A binder for this site on holo-[acyl-carrier-protein] synthase from Bacillaceae faces a mixed surface. Largely made of strands, it sets greasy isoleucines among small serines and charged side chains, so covering the nonpolar parts risks burying polar groups without partners. Here a nanobody is varied against it, each variant being compared with the best design so far, the incumbent. All structures and changes in binding are computed predictions, not measurements.

Target sequence: MIIGIGIDLVEIPRIKGIIENKGSHFLQKVFTQKELAGAPLNPQRKIEYLAGRFAGKEAVAKAFGTGIGKQLNWKDIEISSLDSGKPIVVIKSTEVEKENLTIHISISHTKTIAIAKVIIEQI

Starting nanobody: QVQLVESGGRLVQTGGSLRLSCAASGDLGPGSIMGWFRQAPGKEREFVAAIVLFNGKTYYADSVAGRFTISRDNAKNTVALQMNSLKPEDTAIYYCAAISFRNKNGLKIYWGQGTQVTVSS

A model of the two together, with the target as the first chain:
């Protein structure tokens, strides 16, 4: 049974600008160390990766119905990759119900936009 | 397979208004998004506006917020972009896009052929 859907879309130049102006502060606020360690070395691909994870975290929070906030903050949502490159979601907060849920995520981008869709399914 | 057909691009003067339309054929699937991108000469294709078809939620690029409005026509799988207070910087080929979710783990982006908008001084 699908119990939540979240979609988010972010402009990649906006993320690039934030990183260039606020760098370490933005990265440490939004991303887990695992996410940062998994980022590509190529600067353009790194920005695309980070923009995708940013949109993904927003989409997850929307799918739970909370938005990004006290119940489910940026680092409470960790988007890892399988070896295939497929993104997977790990929820670290104890303030949202996550038992018996499967979280599906899709992330794609153009040169200028990152798009994420999240579907939460109850088993 | 999804096909997208844009219409409405033309020459307008600075400060003018224009309405673009895009009709989708084919099955987009639940949770689909339709929207508009644009490409000026020598530039990358950039996002303009999008609407989530099932709930009407809209997204706008900062450069067009407050001037452009995206809407949907429920009867025809059609979206429109109302463009007001046009500037020469809005000159571009405008592409309709559909983001289709065929399954829980995948998405696909479909593009139209584009319609030219030219804003003169």
């Amino acid at each position: 049974m699908i119990i939540g859907i979240g979609i988010d879309l972010v402009e990649i130049p906006r993320i690039k600008g934030i990183i260039e102006n606020k760098g370490s502060h933005f990265l440490q606020k939004v991303f887990t160390q695992k996410e940062l360690a998994g980022a590509p070395l190529n600067p353009q691909r790194k920005i695309e990766y980070l923009a995708g994870r940013f949109a993904g975290k927003e989409a997850v929070a929307k799918a739970f119905g909370t938005g990004i906030g006290k119940q489910l903050n940026w680092k409470d949502i960790e988007i890892s990759s399988l070896d295939s490159g497929k993104p997977i979601v790990v929820i670290k907060s104890t303030e949202v119900e996550k038992e018996n849920l499967t979280i599906h995520i899709s992330i794609s981008h153009t040169k200028t936009i990152a798009i994420a869709k999240v579907i939460i399914e109850q088993i | 397979q999804v096909q997208l057909v844009e219409s409405g691009g033309r020459l307008v003067q600075t400060g003018g208004s224009l309405r673009l339309s895009c009709a989708a054929s084919g099955d987009l699937g639940p949770g689909s998004i339709m929207g508009w991108f644009r490409q000026a000469p020598g530039k990358e294709r950039e996002f303009v506006a999008a609407i989530v078809l099932f709930n009407g939620k809209t997204y706008y690029a900062d450069s067009v917020a407050g001037r452009f409005t995206i809407s949907r026509d429920n009867a025809k799988n059609t979206v429109a972009l109302q463009m007001n207070s046009l500037k020469p910087e809005d000159t571009a080929i405008y592409y309709c896009a559909a983001i289709s979710f065929r399954n829980k783990n995948g998405l696909k982006i479909y593009w139209g052929q584009g319609t030219q908008v030219t804003v003169s001084s």

Numbering is sequential along each chain, not by an antibody scheme. Substituted residues always belong to the binder.

What does G106N do in CDR3? The starting design has no reliable pose, so G106 has no known contacts.

Result: The calculation is indifferent, and the starting design stays. N106 makes a hydrogen bond involving backbone with target S106, which brings no evident gain.

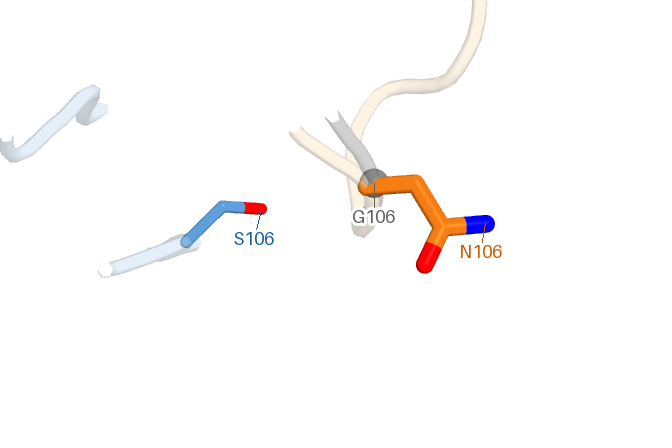
G106N near target S106, with the old side chain gray, the new one orange and target residues blue. The close-ups each come from a single predicted structure, whose polar contacts are dashed; the text counts only contacts that most of the models share.

How do I99T and F101W fare together? Both lie in CDR3, and neither old residue has contacts that can be assigned.

Result: The pair is disfavored by the calculation. The variant also lacks a dependable pose, so no contacts explain the loss.

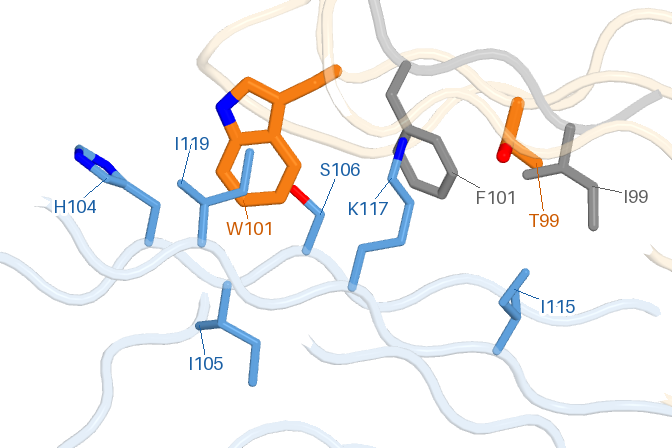
F101W and I99T, with target residues including S106, I115 and K117.

What follows from P30S in CDR1, N55D in CDR2 and G106E in CDR3? Again, the old residues' partners are unknown.

Result: The calculation strongly favors this variant, which becomes the incumbent. A pose emerges, yet none of the new residues holds a steady contact with the target. Exchanging a proline and a glycine may change the loops' preferred shapes, but no single substitution can be credited.

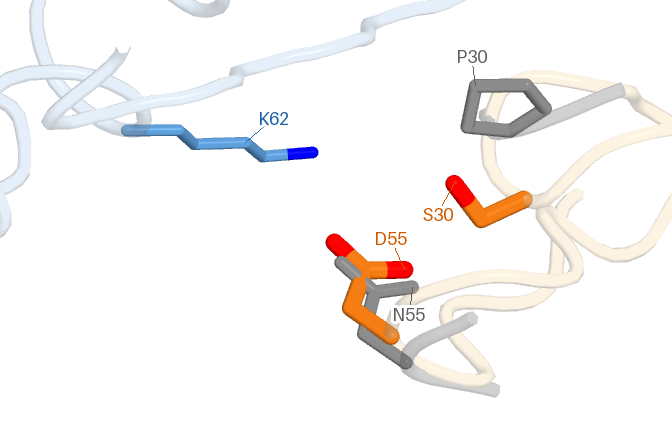
P30S and N55D near target K62, with the old binder laid onto the new pose.

What happens with F101P and L107F in CDR3? F101 rests against target S106, I115 and K117, and L107 against target S108, H109 and I115.

Result: This variant is disfavored. P101 only grazes target K117, while F107 lies against target S106, S108 and I115. Binder F37 and N105 gain contacts, but the missing aromatic surface at 101 may outweigh them.

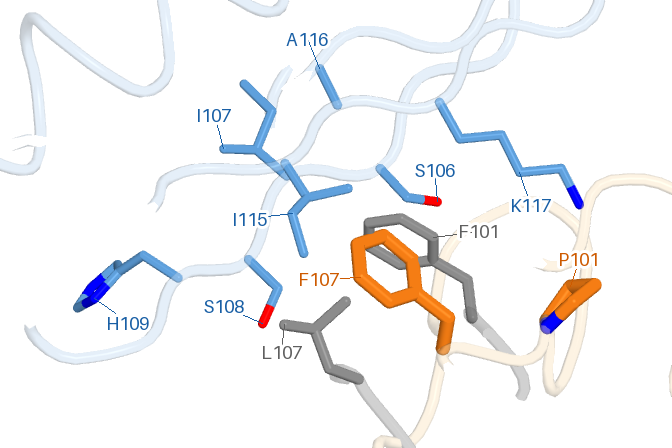
L107F and F101P among target S106, S108, H109, I115 and K117.

How does L107K fare alone? It puts a charge where leucine meets target S108, H109 and I115.

Result: It is strongly disfavored by the calculation. K107 hydrogen-bonds to the backbone of target I107, and binder F37 reaches target T110, but the leucine's packing is gone. A long, charged chain probably fits poorly where a compact nonpolar one sat.

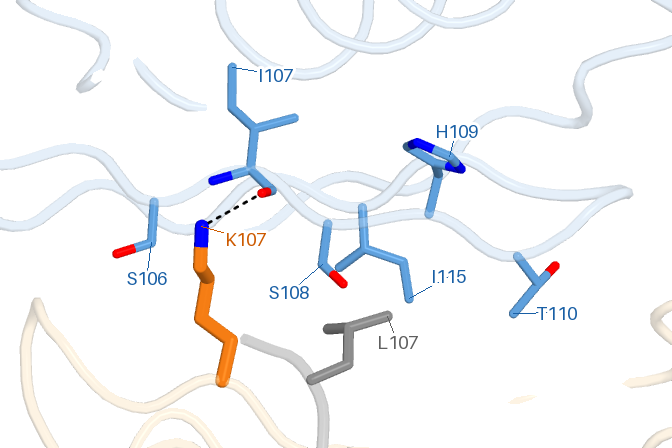
L107K beside target I107, S108, H109 and I115.

What is the effect of G31I with D55I? G31 in CDR1 brushes target I7 and K117, while D55 has no lasting partner.

Result: The calculation disfavors the pair by a wide margin. The pose becomes uncertain, leaving no contacts to show which isoleucine is responsible.

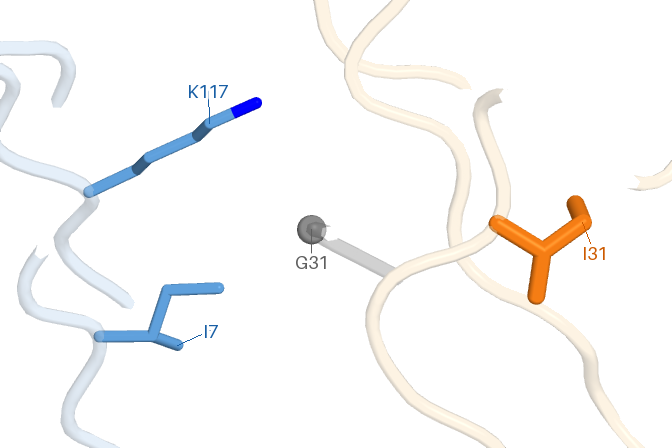
G31I near target I7 and K117, with the variant laid onto the earlier pose.

What about G31K with K104Y? G31 has only its light touch on target I7 and K117, and K104 in CDR3 makes a hydrogen bond involving backbone with target S106.

Result: Strongly favored, this variant is the new incumbent. K31 merely skims target I5, I7 and I119. Y104 settles against target K86 and P87 and forms a backbone-to-backbone hydrogen bond with target I107, while binder F101 and N105 now engage target S108. The tyrosine plausibly seats CDR3 along the strand, although its share is not isolated.

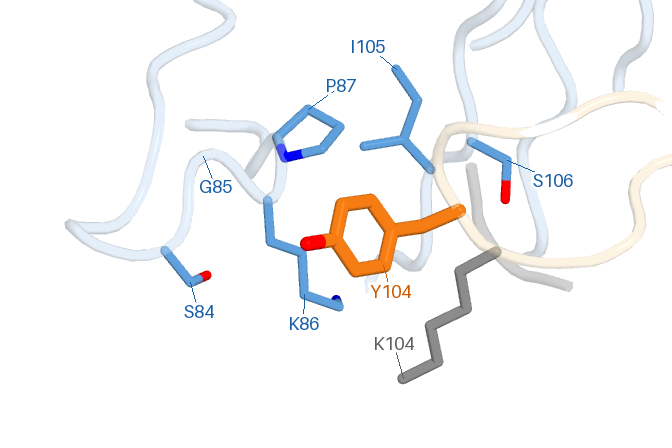
K104Y with target S84, K86, P87 and S106.

How do Y104R and E106R change things? Y104 holds target K86, P87 and the I107 backbone, whereas E106 just reaches target S108.

Result: The calculation strongly disfavors them. R104 moves to target H104 and S106 and forms a salt bridge with target E121, while R106 skims target S106. Binder I33, D62 and F101 each lose contact elsewhere. The salt bridge apparently cannot repay the disturbed arrangement.

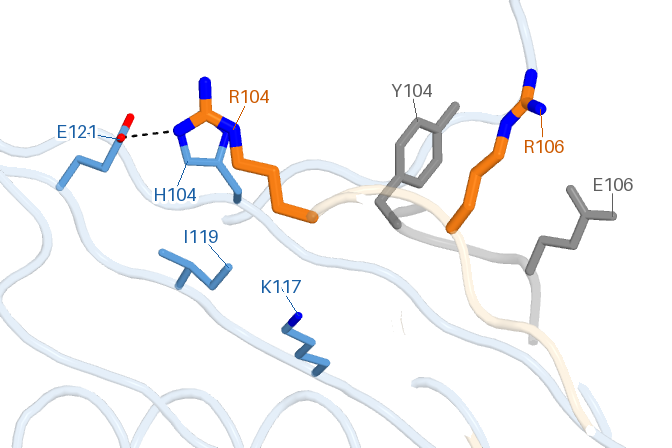
Y104R and E106R with target H104, K117 and E121, the old binder laid onto the new pose.

What comes of Y59L, I99V and L107F? Y59 in CDR2 lies against target D8 and L9 and hydrogen-bonds to target D8, K62 and the I7 backbone. I99 meets target I115, and L107 meets target S108 and H109.

Result: This set is heavily disfavored. L59 contacts target L9 and V10 but makes no hydrogen bonds, V99 hardly reaches target I115, and F107 lies against target I107, S108 and I115. Losing the tyrosine's polar network is a likely cost, though the other substitutions may contribute.

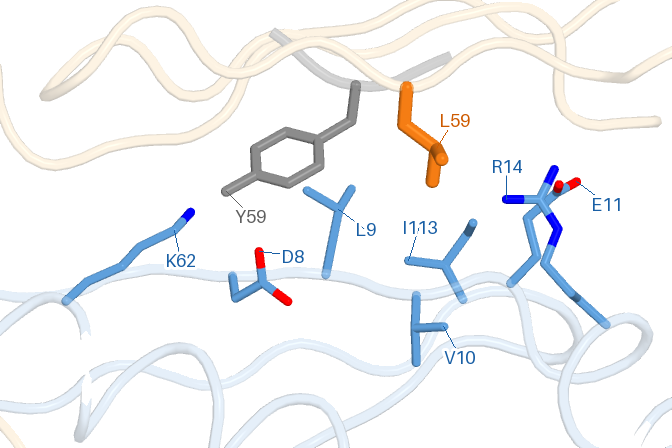
Y59L among target D8, L9, V10 and K62.

Where do I33M and F101S lead? I33 in CDR1 touches target I7 and I115, and F101 spans target S106 to S108 and I115 to K117.

Result: They are strongly disfavored by the calculation. The pose shifts, with M33 on target I7 and L9 and S101 keeping only target K117. New contacts appear elsewhere, but binder F54, Y59 and D62 lose some of theirs. Serine is probably too small to bridge the strands.

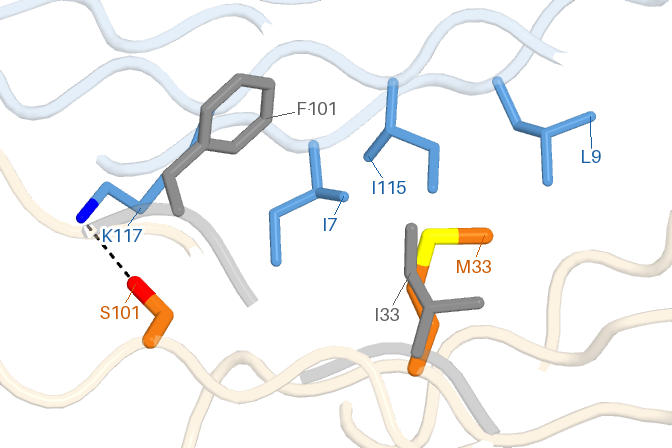
F101S and I33M with target I7, L9, I115 and K117, the old binder laid onto the new pose.

What does L107M do? Both side chains are nonpolar, and the leucine sits against target S108 and H109.

Result: Methionine is disfavored. It keeps those partners and adds target I115, but binder N105 loses its hydrogen bond to target S108. Leucine's branched, less flexible shape may hold the loop better.

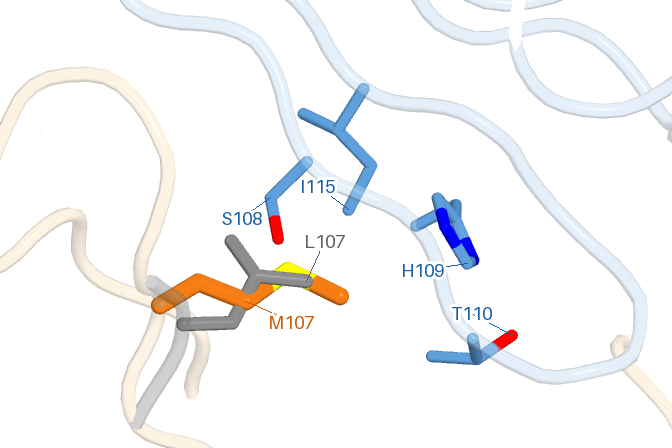
L107M beside target S108, H109 and I115.

What happens when K31D reverses a charge? K31 makes only glancing contact with target I5, I7 and I119.

Result: The calculation favors the aspartate, and this variant takes over as incumbent. D31 lies against target K117 and forms a salt bridge with it. Since this is the only substitution, the gain belongs to it, probably because an opposite charge replaces a like one near that lysine.

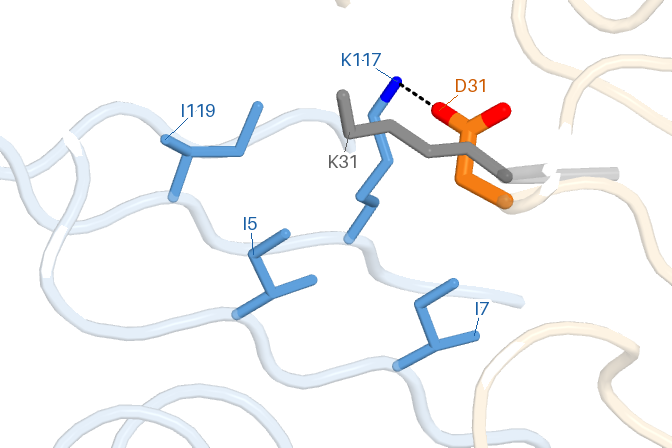
K31D with target I5, I7, K117 and I119.

How do F101W and I109T fare? F101 covers target S106 to S108 and I115 to K117, while I109 in CDR3 grazes target T110.

Result: The pair is strongly disfavored. W101 hydrogen-bonds to target S106 and still meets target I115 and K117, but T109 has no steady partner. Binder Y104 loses its packing against target K86, P87 and S106, suggesting a displaced loop.

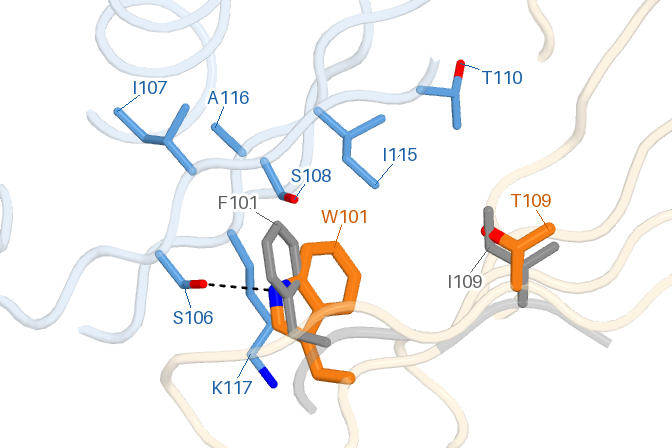
F101W and I109T with target S106, T110, I115 and K117.

What if Y104D accompanies F101W and I109T? Besides the same F101 and I109 contacts, this involves Y104, which touches target K86, P87, S106 and the I107 backbone.

Result: Here too the calculation strongly disfavors the variant. W101 meets target S106, I115 and K117, T109 stays unengaged, and D104 only hydrogen-bonds with target S106. No salt bridge to target K86 appears, and binder N105 releases target S108. Aspartate seems a poor stand-in for the ring, though the other substitutions cloud this.

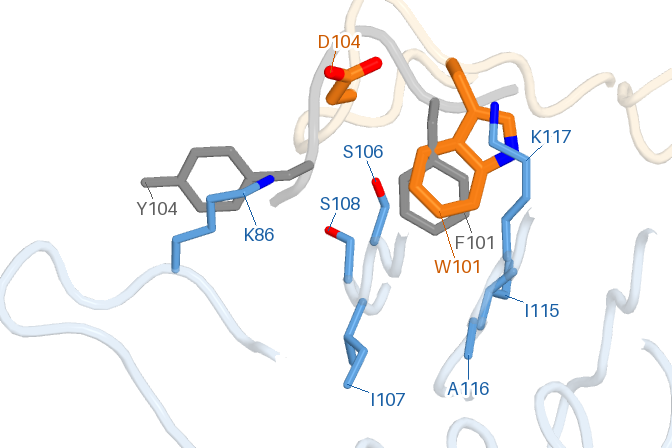
F101W and Y104D with target K86, S106, I115 and K117.

What does F101W do by itself? The phenylalanine lies across both the S106 and I115 strands of the target.

Result: Tryptophan alone is strongly disfavored. It hydrogen-bonds to target S106 and keeps target I115 and K117, but binder I33 loses target I115, and binder Y104 loses target K86 and P87. The larger ring probably pushes its neighbors out of place, which could also account for much of the loss in the two preceding variants.

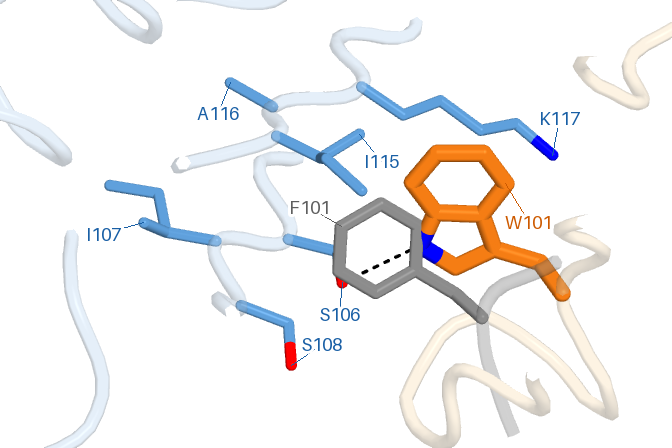
F101W among target S106, I107, S108, I115, A116 and K117.

What follows from F101L with Y104F? F101 bridges those same strands, and Y104 rests on target K86, P87 and S106 while bonding to the I107 backbone.

Result: The calculation disfavors this pair by a large margin. L101 sits at target I7 and K117, and F104 moves to target H104, I105 and I119, each with a hydrogen bond involving backbone. Binder N105 loses its bond to target S108, and binder K57 nears the like-charged target K62. Even these conservative changes appear to reseat the loop, with the blame unassigned.

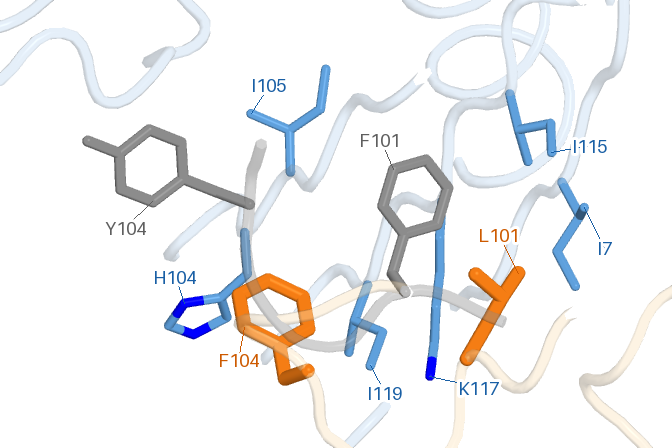
Y104F and F101L with target I7, H104, I105 and K117, the old binder laid onto the new pose.

How does N103G fare in CDR3? The asparagine only brushes target S106.

Result: Glycine is disfavored. Its backbone hydrogen-bonds to target S106, but binder Y104 stops packing against that serine. Added flexibility may loosen the loop.

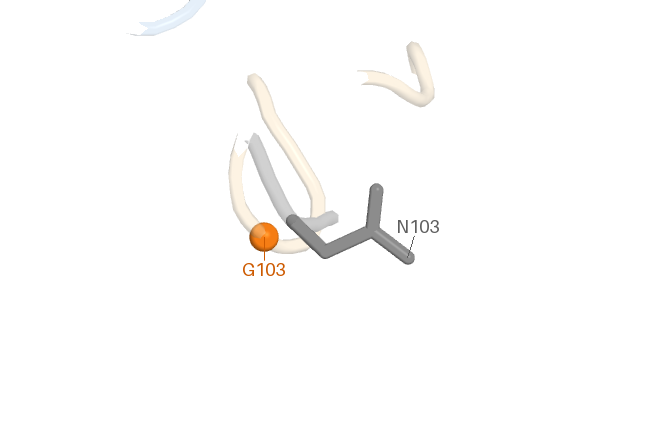
N103G, with no target residue close enough to be drawn.

What do I99R, F101L and Y104F do together? I99 touches target I115, F101 spans the S106 and I115 strands, and Y104 reaches target K86, P87, S106 and I107.

Result: The combination is strongly disfavored by the calculation, and no trustworthy pose remains. F101L with Y104F was already costly, and a charge beside target I115 may add to the damage.

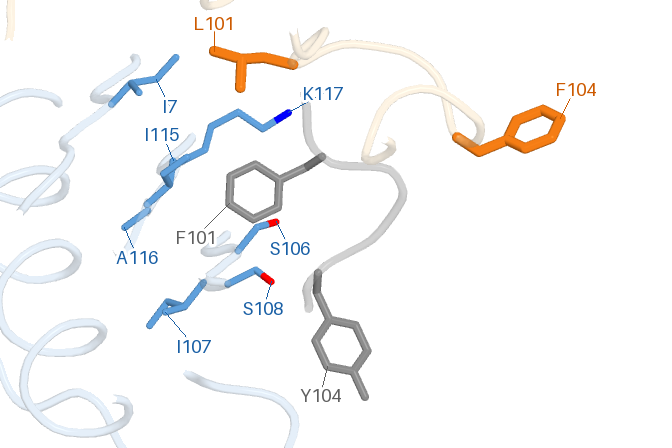
F101L and Y104F with target S106, I115 and K117, the variant laid onto the earlier pose.

The best design overall is the K31D variant, which differs from the start by P30S, G31D, N55D, K104Y and G106E. The calculation strongly favors it over the start, and its interface is modelled with confidence.

Final nanobody: QVQLVESGGRLVQTGGSLRLSCAASGDLGSDSIMGWFRQAPGKEREFVAAIVLFDGKTYYADSVAGRFTISRDNAKNTVALQMNSLKPEDTAIYYCAAISFRNYNELKIYWGQGTQVTVSS

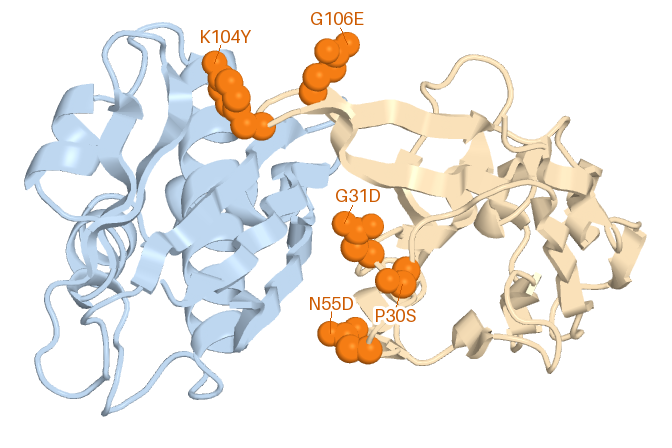
The whole final complex, with the target pale blue, the binder pale orange and side chains that differ from the start as orange spheres.

The predictions favor a binder that covers the target's nonpolar strand residues with closely fitted side chains. F101 is central, spanning target S106 to S108 and I115 to K117, with binder I33, I99 and L107 also meeting target I115. Binder V52 and F54 cover target I7 and I5, while framework F37 and F47 meet target I113, though these four are never varied.

Around this core, the predictions favor an acid at 31 facing target K117, and designs with tyrosine at 104, against target K86 and P87, and at 59, bonding to target D8 and K62. Support for the tyrosines comes only from combined substitutions. Binder Y60 and D62 add polar links to target R14, and binder N105 to target S108.

They disfavor tryptophan at 101, lysine or methionine at 107 and glycine at 103, and every variant with a smaller residue at 101 also loses. Above all, they argue against gaining a local contact at the price of unseating the neighboring CDR3 residues.